Nanobody replacements against an Actinomadura nuclear transport factor 2 family protein

The nanobody covers a helical face near the N terminus of its target, a nuclear transport factor 2 family protein from unclassified Actinomadura, along with a neighboring strand. This surface mixes leucines with polar and charged side chains.

Target sequence: MTSPVLTDQNRLLVLEAVSRFGASDIAGFTELLGEDFVSHNPRVAHDPATQSGRQAFADFLSGPGSAHLRDATVAAKHVLADDALVAVHTHVATPQGDLATVDLFRLDAGKIVEHWDVVQPVPEQVLHPHGMF

Starting nanobody: QVQLQESGGGLVQPGGSLRLSCIASGRTLDSLAFGWFRQVPGKERTFVSGIFGRGSITYYVNSVKGRFTISRDRAKNTVYLQMNSLKPEDTAVYYCAALDLKSFKTYWGQGTQVTVSS

A model of the two together, with the target as the first chain:
Amino acid sequence: MTSPVLTDQNRLLVLEAVSRFGASDIAGFTELLGEDFVSHNPRVAHDPATQSGRQAFADFLSGPGSAHLRDATVAAKHVLADDALVAVHTHVATPQGDLATVDLFRLDAGKIVEHWDVVQPVPEQVLHPHGMF
Amino acid sequence: QVQLQESGGGLVQPGGSLRLSCIASGRTLDSLAFGWFRQVPGKERTFVSGIFGRGSITYYVNSVKGRFTISRDRAKNTVYLQMNSLKPEDTAVYYCAALDLKSFKTYWGQGTQVTVSS
């Protein structure tokens, strides 16, 4: 059973986070993460013995492995939320090609504490008129 | 503490337009995320549109894209929802909500009725 008030709060928090990410406001995005934030993105290096998960993700977002995302245009297409998780379906347009992503965020006590993503390239040719968004 | 007051609702014919206003007091808009929600009697309140990233980024649910525009006026501490091409299914009580990102507290207005009569 979900809490409608908490669900609404989680939706707004994650849309703000995605918006800060899309505006290249890495510091502002990072403020919305819990200190022990965990990302399951396989490209994010993190040694928990030496740094927080929040700092590891901030380092990734500022580093060379994410450089293509800093020039991206980010548009949320669908948002699903309950009292613990928010899923955001996003069009990420980069100079190197477009991506269709789904990012899952787990919320706890007003912070984003856990993250998963699925990333699919938008191909040059889609075999139907519906597009990918 | 933040207080929100909606206005601009009313009765309108299908295809008509209304502009809703949400005046915030107690704090400036820069520290808050804003959303418009609507509720039909007997159903859950649903998200309609939001303005984020210090007012530069907007989001709309599919049912209102291209018809509704959210905006803000920092000088008046006000968020607007311009509603064009209104349909009977847009009939609802519209609520403005503000989320304080530091305290994780949400403030709600009292609501303003929008009625689109066919």

All structures and outcomes here are computed, so each verdict reflects a prediction and not an experiment. Numbering is sequential along each chain, without an antibody scheme. Each candidate is made from and compared with the reference, the best design so far.

The first candidate combines F52L and I57H in CDR2. Binder Phe52 lies against target Leu12, Leu15 and Glu16, while Ile57 touches target Ser19. Predicted binding is greatly reduced, and the model cannot place the nanobody with confidence. Loss of the ring over the leucines may be responsible, but the two replacements cannot be separated.

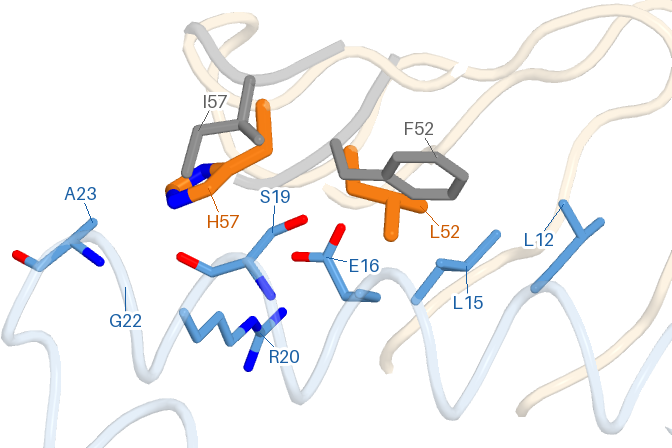
F52L and I57H, laid onto the earlier pose near target Leu12, Leu15, Glu16 and Ser19, with old side chains gray, new ones orange and target residues blue. Each close-up shows one of several predicted models, with close polar atoms joined by dashes; the text follows the consensus of the predictions, so the two can differ.

Next come T28S in CDR1 and L101F in CDR3. Thr28 has no consistent contact with the target, and Leu101 touches target Glu16 and Leu32. The pair is computed to be favorable and becomes the reference. Ser28 stays out of the interface, while Phe101 covers target Leu12, Leu13 and Glu16. A ring spreading over the helix is a plausible reason, though contacts also shift elsewhere and neither replacement can take sole credit.

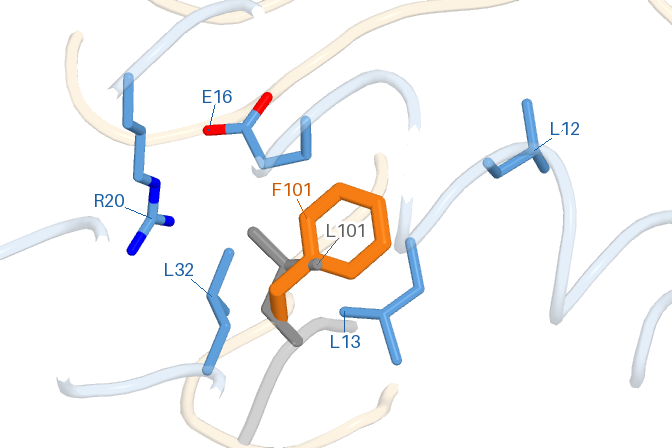
L101F among target Leu12, Leu13, Glu16 and Leu32.

F52H changes the ring resting on target Leu12, Leu15 and Glu16, at a position whose backbone now hydrogen-bonds to target Ser19. By the model, this candidate is far less likely to bind. No reliable pose emerges. Histidine is smaller and more polar, and probably makes a poor cover for two leucines.

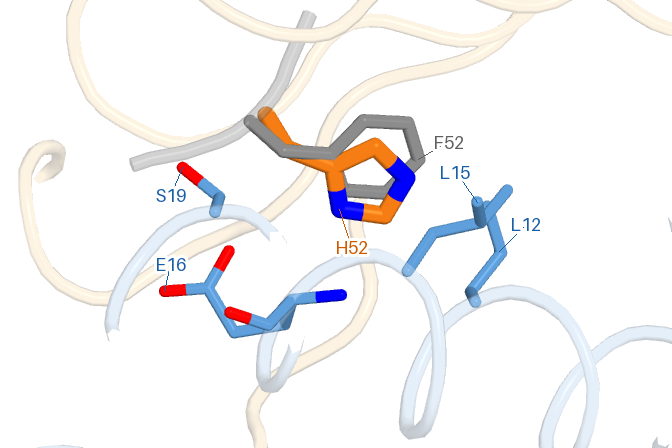
F52H beside target Leu12, Leu15, Glu16 and Ser19.

F52Y adds a hydroxyl to the same ring over the target leucines. It is predicted to be severely damaging. The placement is again uncertain, so there are no new contacts to interpret. The site may lack room or a partner for the hydroxyl, which suggests that aromatic character alone is not enough.

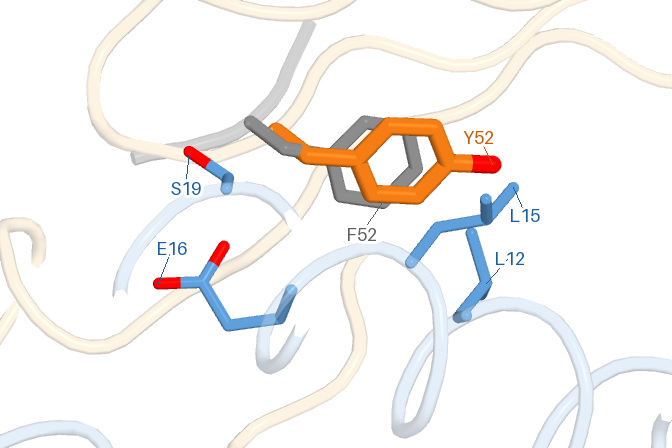
F52Y beside target Leu12, Leu15, Glu16 and Ser19.

In CDR3, T106L replaces a small polar residue that touches target Pro4 in the reference. Predicted binding is improved, and the replacement is carried forward. Leu106 rests on target Gln9. In the framework, Phe47 regains contact with target Leu15 and Asn62 its hydrogen bond to target His78, while a few other contacts lapse. A moderately sized nonpolar side chain may help the whole nanobody settle along the helix.

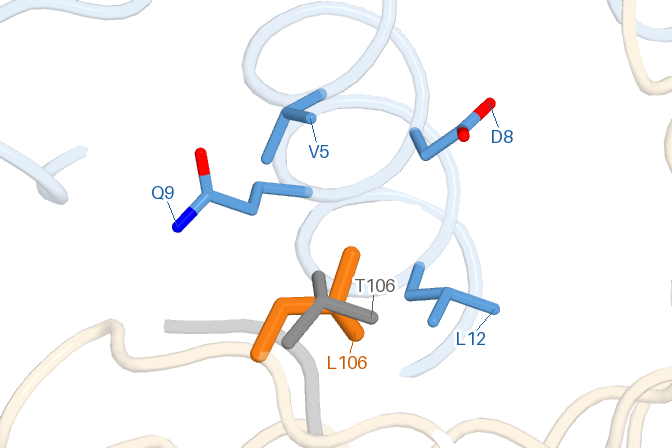
T106L near target Val5, Asp8, Gln9 and Leu12, with the old binder laid onto the new pose.

I57F puts a ring where isoleucine touches only target Ser19. This is predicted to be advantageous and gives the new reference. Phe57 reaches target Val18 and Ala76 as well as Ser19, and the backbone of binder Gly53 gains a hydrogen bond to Ser19. The longer side chain seems to bridge nonpolar groups on the helix and the strand.

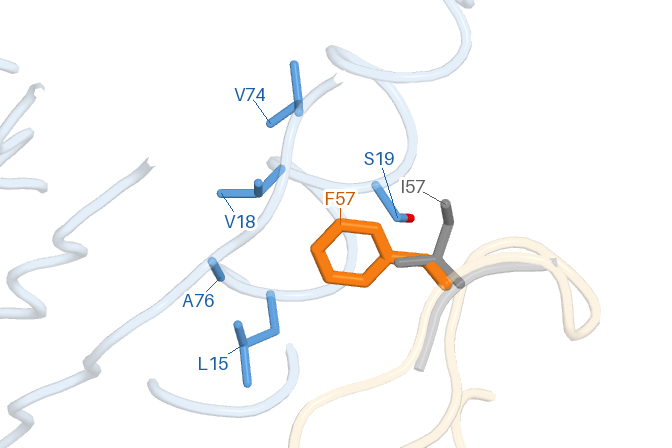
I57F with target Val18, Ser19, Val74 and Ala76.

G53N and F57M are made together. The Gly53 backbone bonds to target Glu16 and Ser19, and Phe57 spans target Val18, Ser19 and Ala76. Predicted binding is essentially unchanged, so the reference stays. Asn53 keeps the Glu16 bond, Met57 keeps the ring's partners and adds target Leu15, and the backbone of binder Arg54 bonds to Glu16 and Ser19. The loop appears to trade one set of contacts for a comparable one.

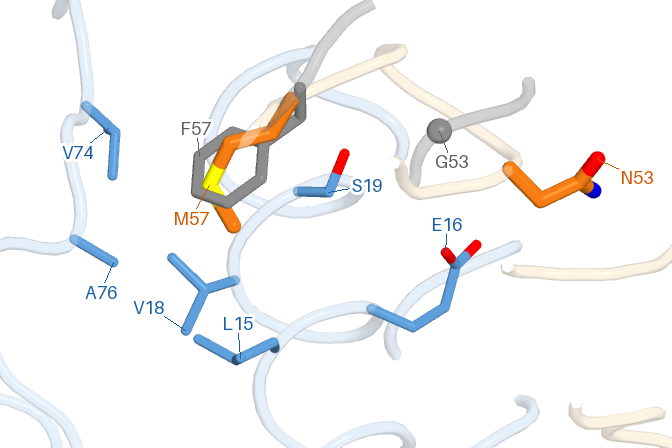
G53N and F57M near target Leu15, Glu16, Val18, Ser19 and Ala76.

Another candidate pairs F57E with Y59P. Beside the helix-to-strand bridge of Phe57, Tyr59 lies on target Leu15 and Ala76 through Val79, hydrogen-bonding to the Val79 backbone. The pair is computed to be strongly unfavorable. Glu57 leaves the helix for target Val74 and Ala75, and Pro59 loses the hydrogen bond along with target Lys77 and His78. A charge likely suits this nonpolar patch poorly, and proline may also distort the binder's backbone.

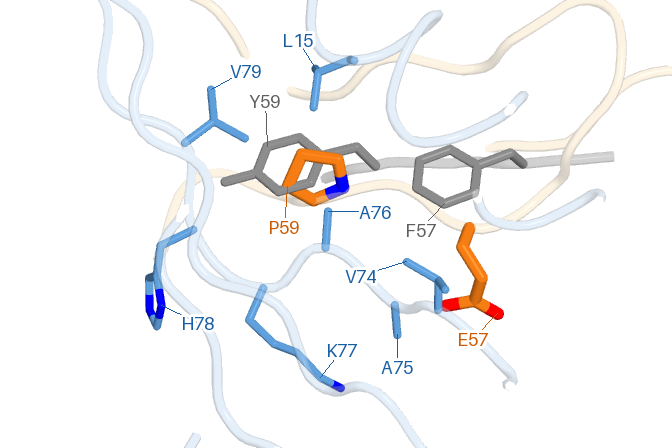
F57E and Y59P with target Leu15 and Val74 through Val79.

L106Y enlarges the side chain resting on target Gln9. Predicted binding is sharply reduced. Tyr106 actually touches more of the target, at Val5, Asp8, Gln9 and Leu12, but binder Phe104 loses its packing against target Leu6 and Gln9 and picks up Lys111. The bulky ring may make its contacts at the expense of its CDR3 neighbor.

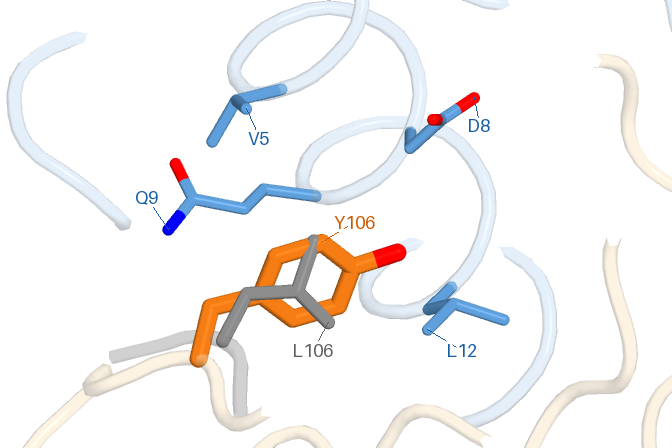
L106Y against target Val5, Asp8, Gln9 and Leu12.

F104V shrinks the CDR3 residue that covers target Leu6, Gln9, Leu13 and Gly110. It is predicted to be tolerated, with no gain, and Phe104 is kept. Val104 retains only Gln9 and Gly110, while binder Trp108 picks up target Asp8. The contacts do not readily explain why so much packing can be spared.

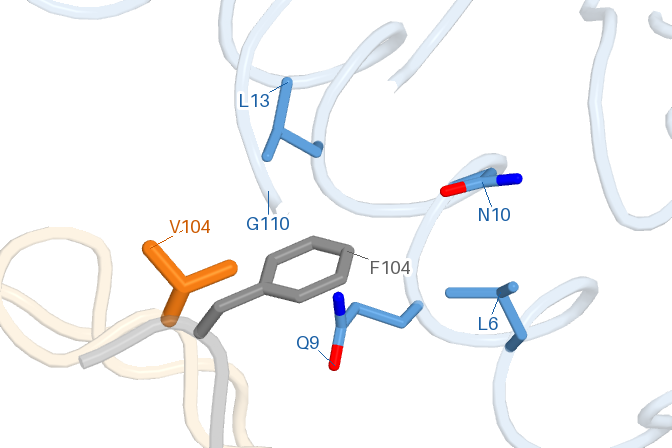
F104V among target Leu6, Gln9, Leu13 and Gly110.

F101L restores the starting residue where the ring now touches target Leu13, Glu16 and Leu32. The model finds this candidate about as likely to bind, and the reference stands. Leu101 still reaches Leu13 and Glu16. Either hydrophobic side chain seems adequate in this background, which cautions against attributing the earlier paired gain to the ring alone.

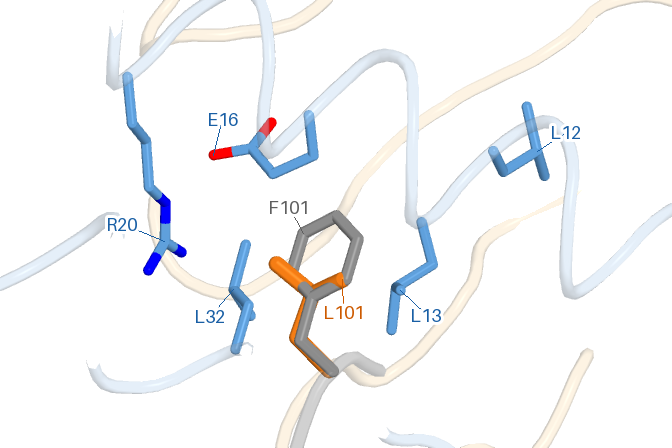
F101L among target Leu13, Glu16, Arg20 and Leu32.

G53D with Y59W alters the glycine bonded to target Glu16 and Ser19 and the tyrosine lying along the target strand. The combination is computed to be unfavorable. Asp53 sits close to the like-charged Glu16 and lacks the Ser19 bond. Trp59 makes no hydrogen bond to target Val79, and binder Asn62 loses its bond to target His78. Charge repulsion, a poorer fit on the strand, or both could be the cause.

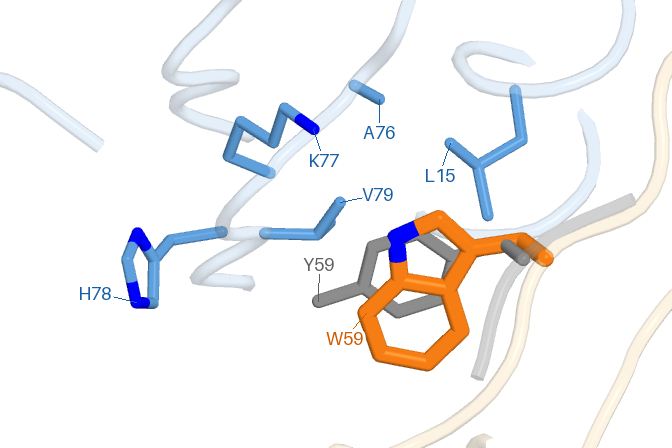
Y59W with target Leu15 and Ala76 through Val79.

F57M now comes alone, replacing the ring on target Val18, Ser19 and Ala76. Predicted binding is about the same, and Phe57 remains. Met57 touches target Leu15, Val18 and Ser19, so a long, flexible nonpolar chain can apparently stand in for the ring even without Ala76.

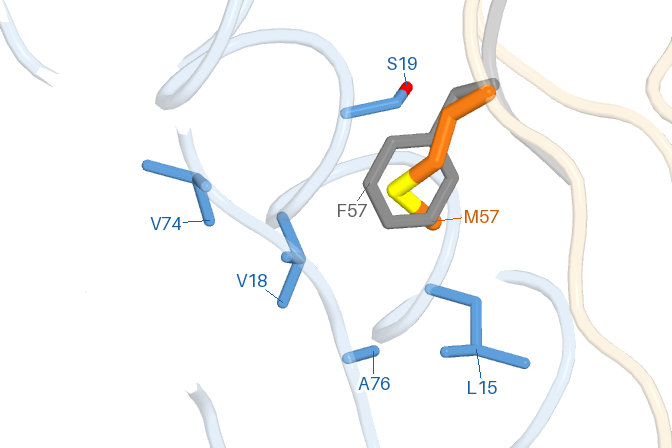
F57M near target Leu15, Val18, Ser19 and Ala76.

A33S in CDR1 is combined with F57I. Ala33 only grazes target Glu16, while Phe57 links the target helix and strand. This candidate is less likely to bind, by the model. Ser33 forms a hydrogen bond to Glu16, but Ile57 retreats to target Ser19 alone. The lost reach is the likelier cause, given the earlier result for I57F by itself.

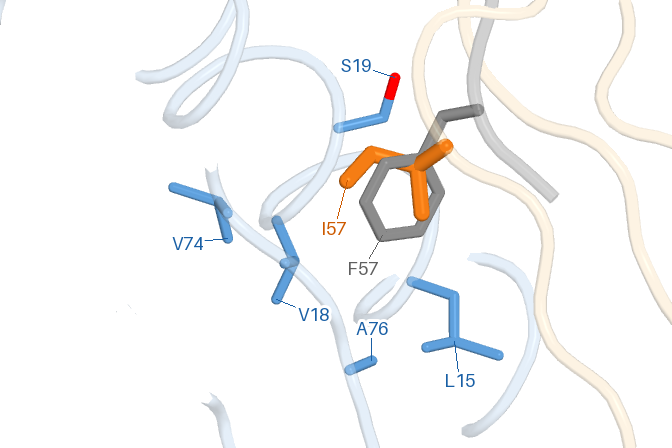
F57I near target Val18, Ser19 and Ala76.

F57Y adds a hydroxyl to the ring touching target Val18, Ser19 and Ala76. The replacement is computed to be neutral and is not adopted. Tyr57 keeps Val18 and Ser19 and hydrogen-bonds to the backbone of target Val74 and Ala76. These bonds may only repay the cost of taking the hydroxyl out of water.

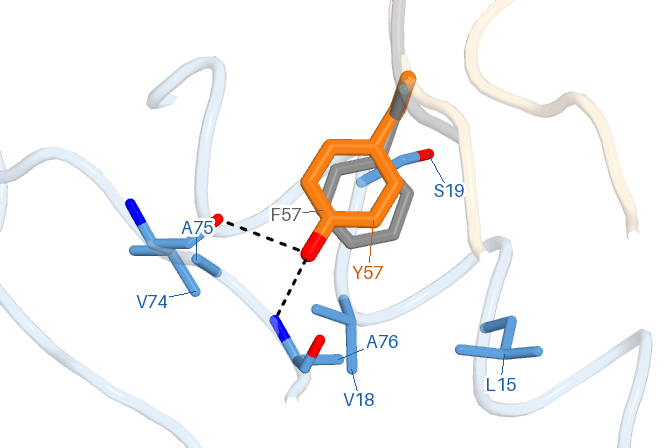
F57Y with target Val18, Ser19, Val74 and Ala76.

F52T and Y59F remove, respectively, the ring over target Leu12, Leu15 and Glu16 and the hydroxyl bonded to target Val79. Together they are predicted to be highly damaging. Thr52 hydrogen-bonds to target Ser19 but no longer reaches Leu12. Phe59 touches target Arg11, Leu15 and Val79, giving up the hydrogen bond and most of the strand. Both losses may contribute.

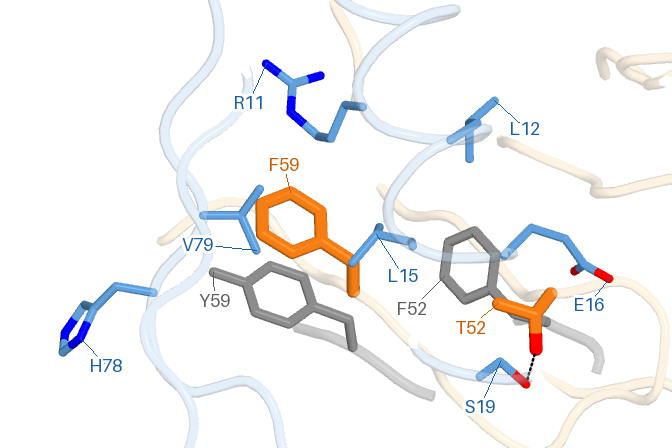
F52T and Y59F with target Arg11, Leu12, Leu15, Ser19 and Val79.

The best design overall carries T28S, I57F, L101F and T106L. Its interface is modelled with confidence, and its predicted binding is greatly improved over the start.

Final nanobody: QVQLQESGGGLVQPGGSLRLSCIASGRSLDSLAFGWFRQVPGKERTFVSGIFGRGSFTYYVNSVKGRFTISRDRAKNTVYLQMNSLKPEDTAVYYCAALDFKSFKLYWGQGTQVTVSS

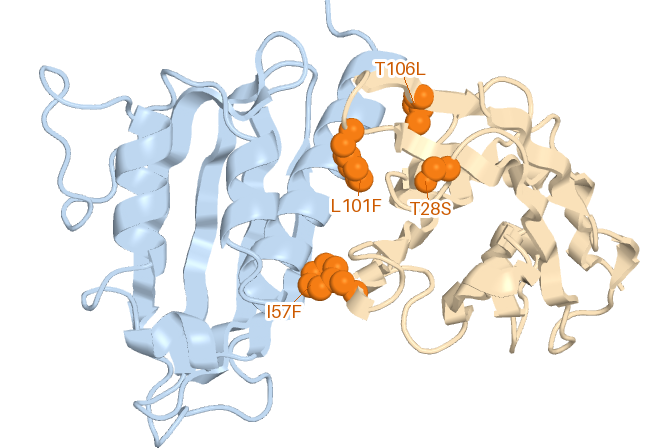
The final complex, with the target pale blue, the binder pale orange and side chains that differ from the start as orange spheres.

The predictions favor a binder that covers the target helix with well-fitted nonpolar side chains and reaches across to the strand. Binder position 52 wants phenylalanine over target Leu12 and Leu15, where even histidine and tyrosine fare badly. Position 57 wants enough reach to meet target Val18, which phenylalanine, methionine and tyrosine all provide. Tyr59, bonded to the strand backbone, is worth keeping, although it is only ever replaced alongside another residue. In CDR3, leucine is preferred at 106 over threonine or tyrosine, while 101 and 104 each accept a smaller hydrophobic residue. On the weaker evidence of paired replacements, the predictions also discourage acidic residues at 53, next to target Glu16, and at 57.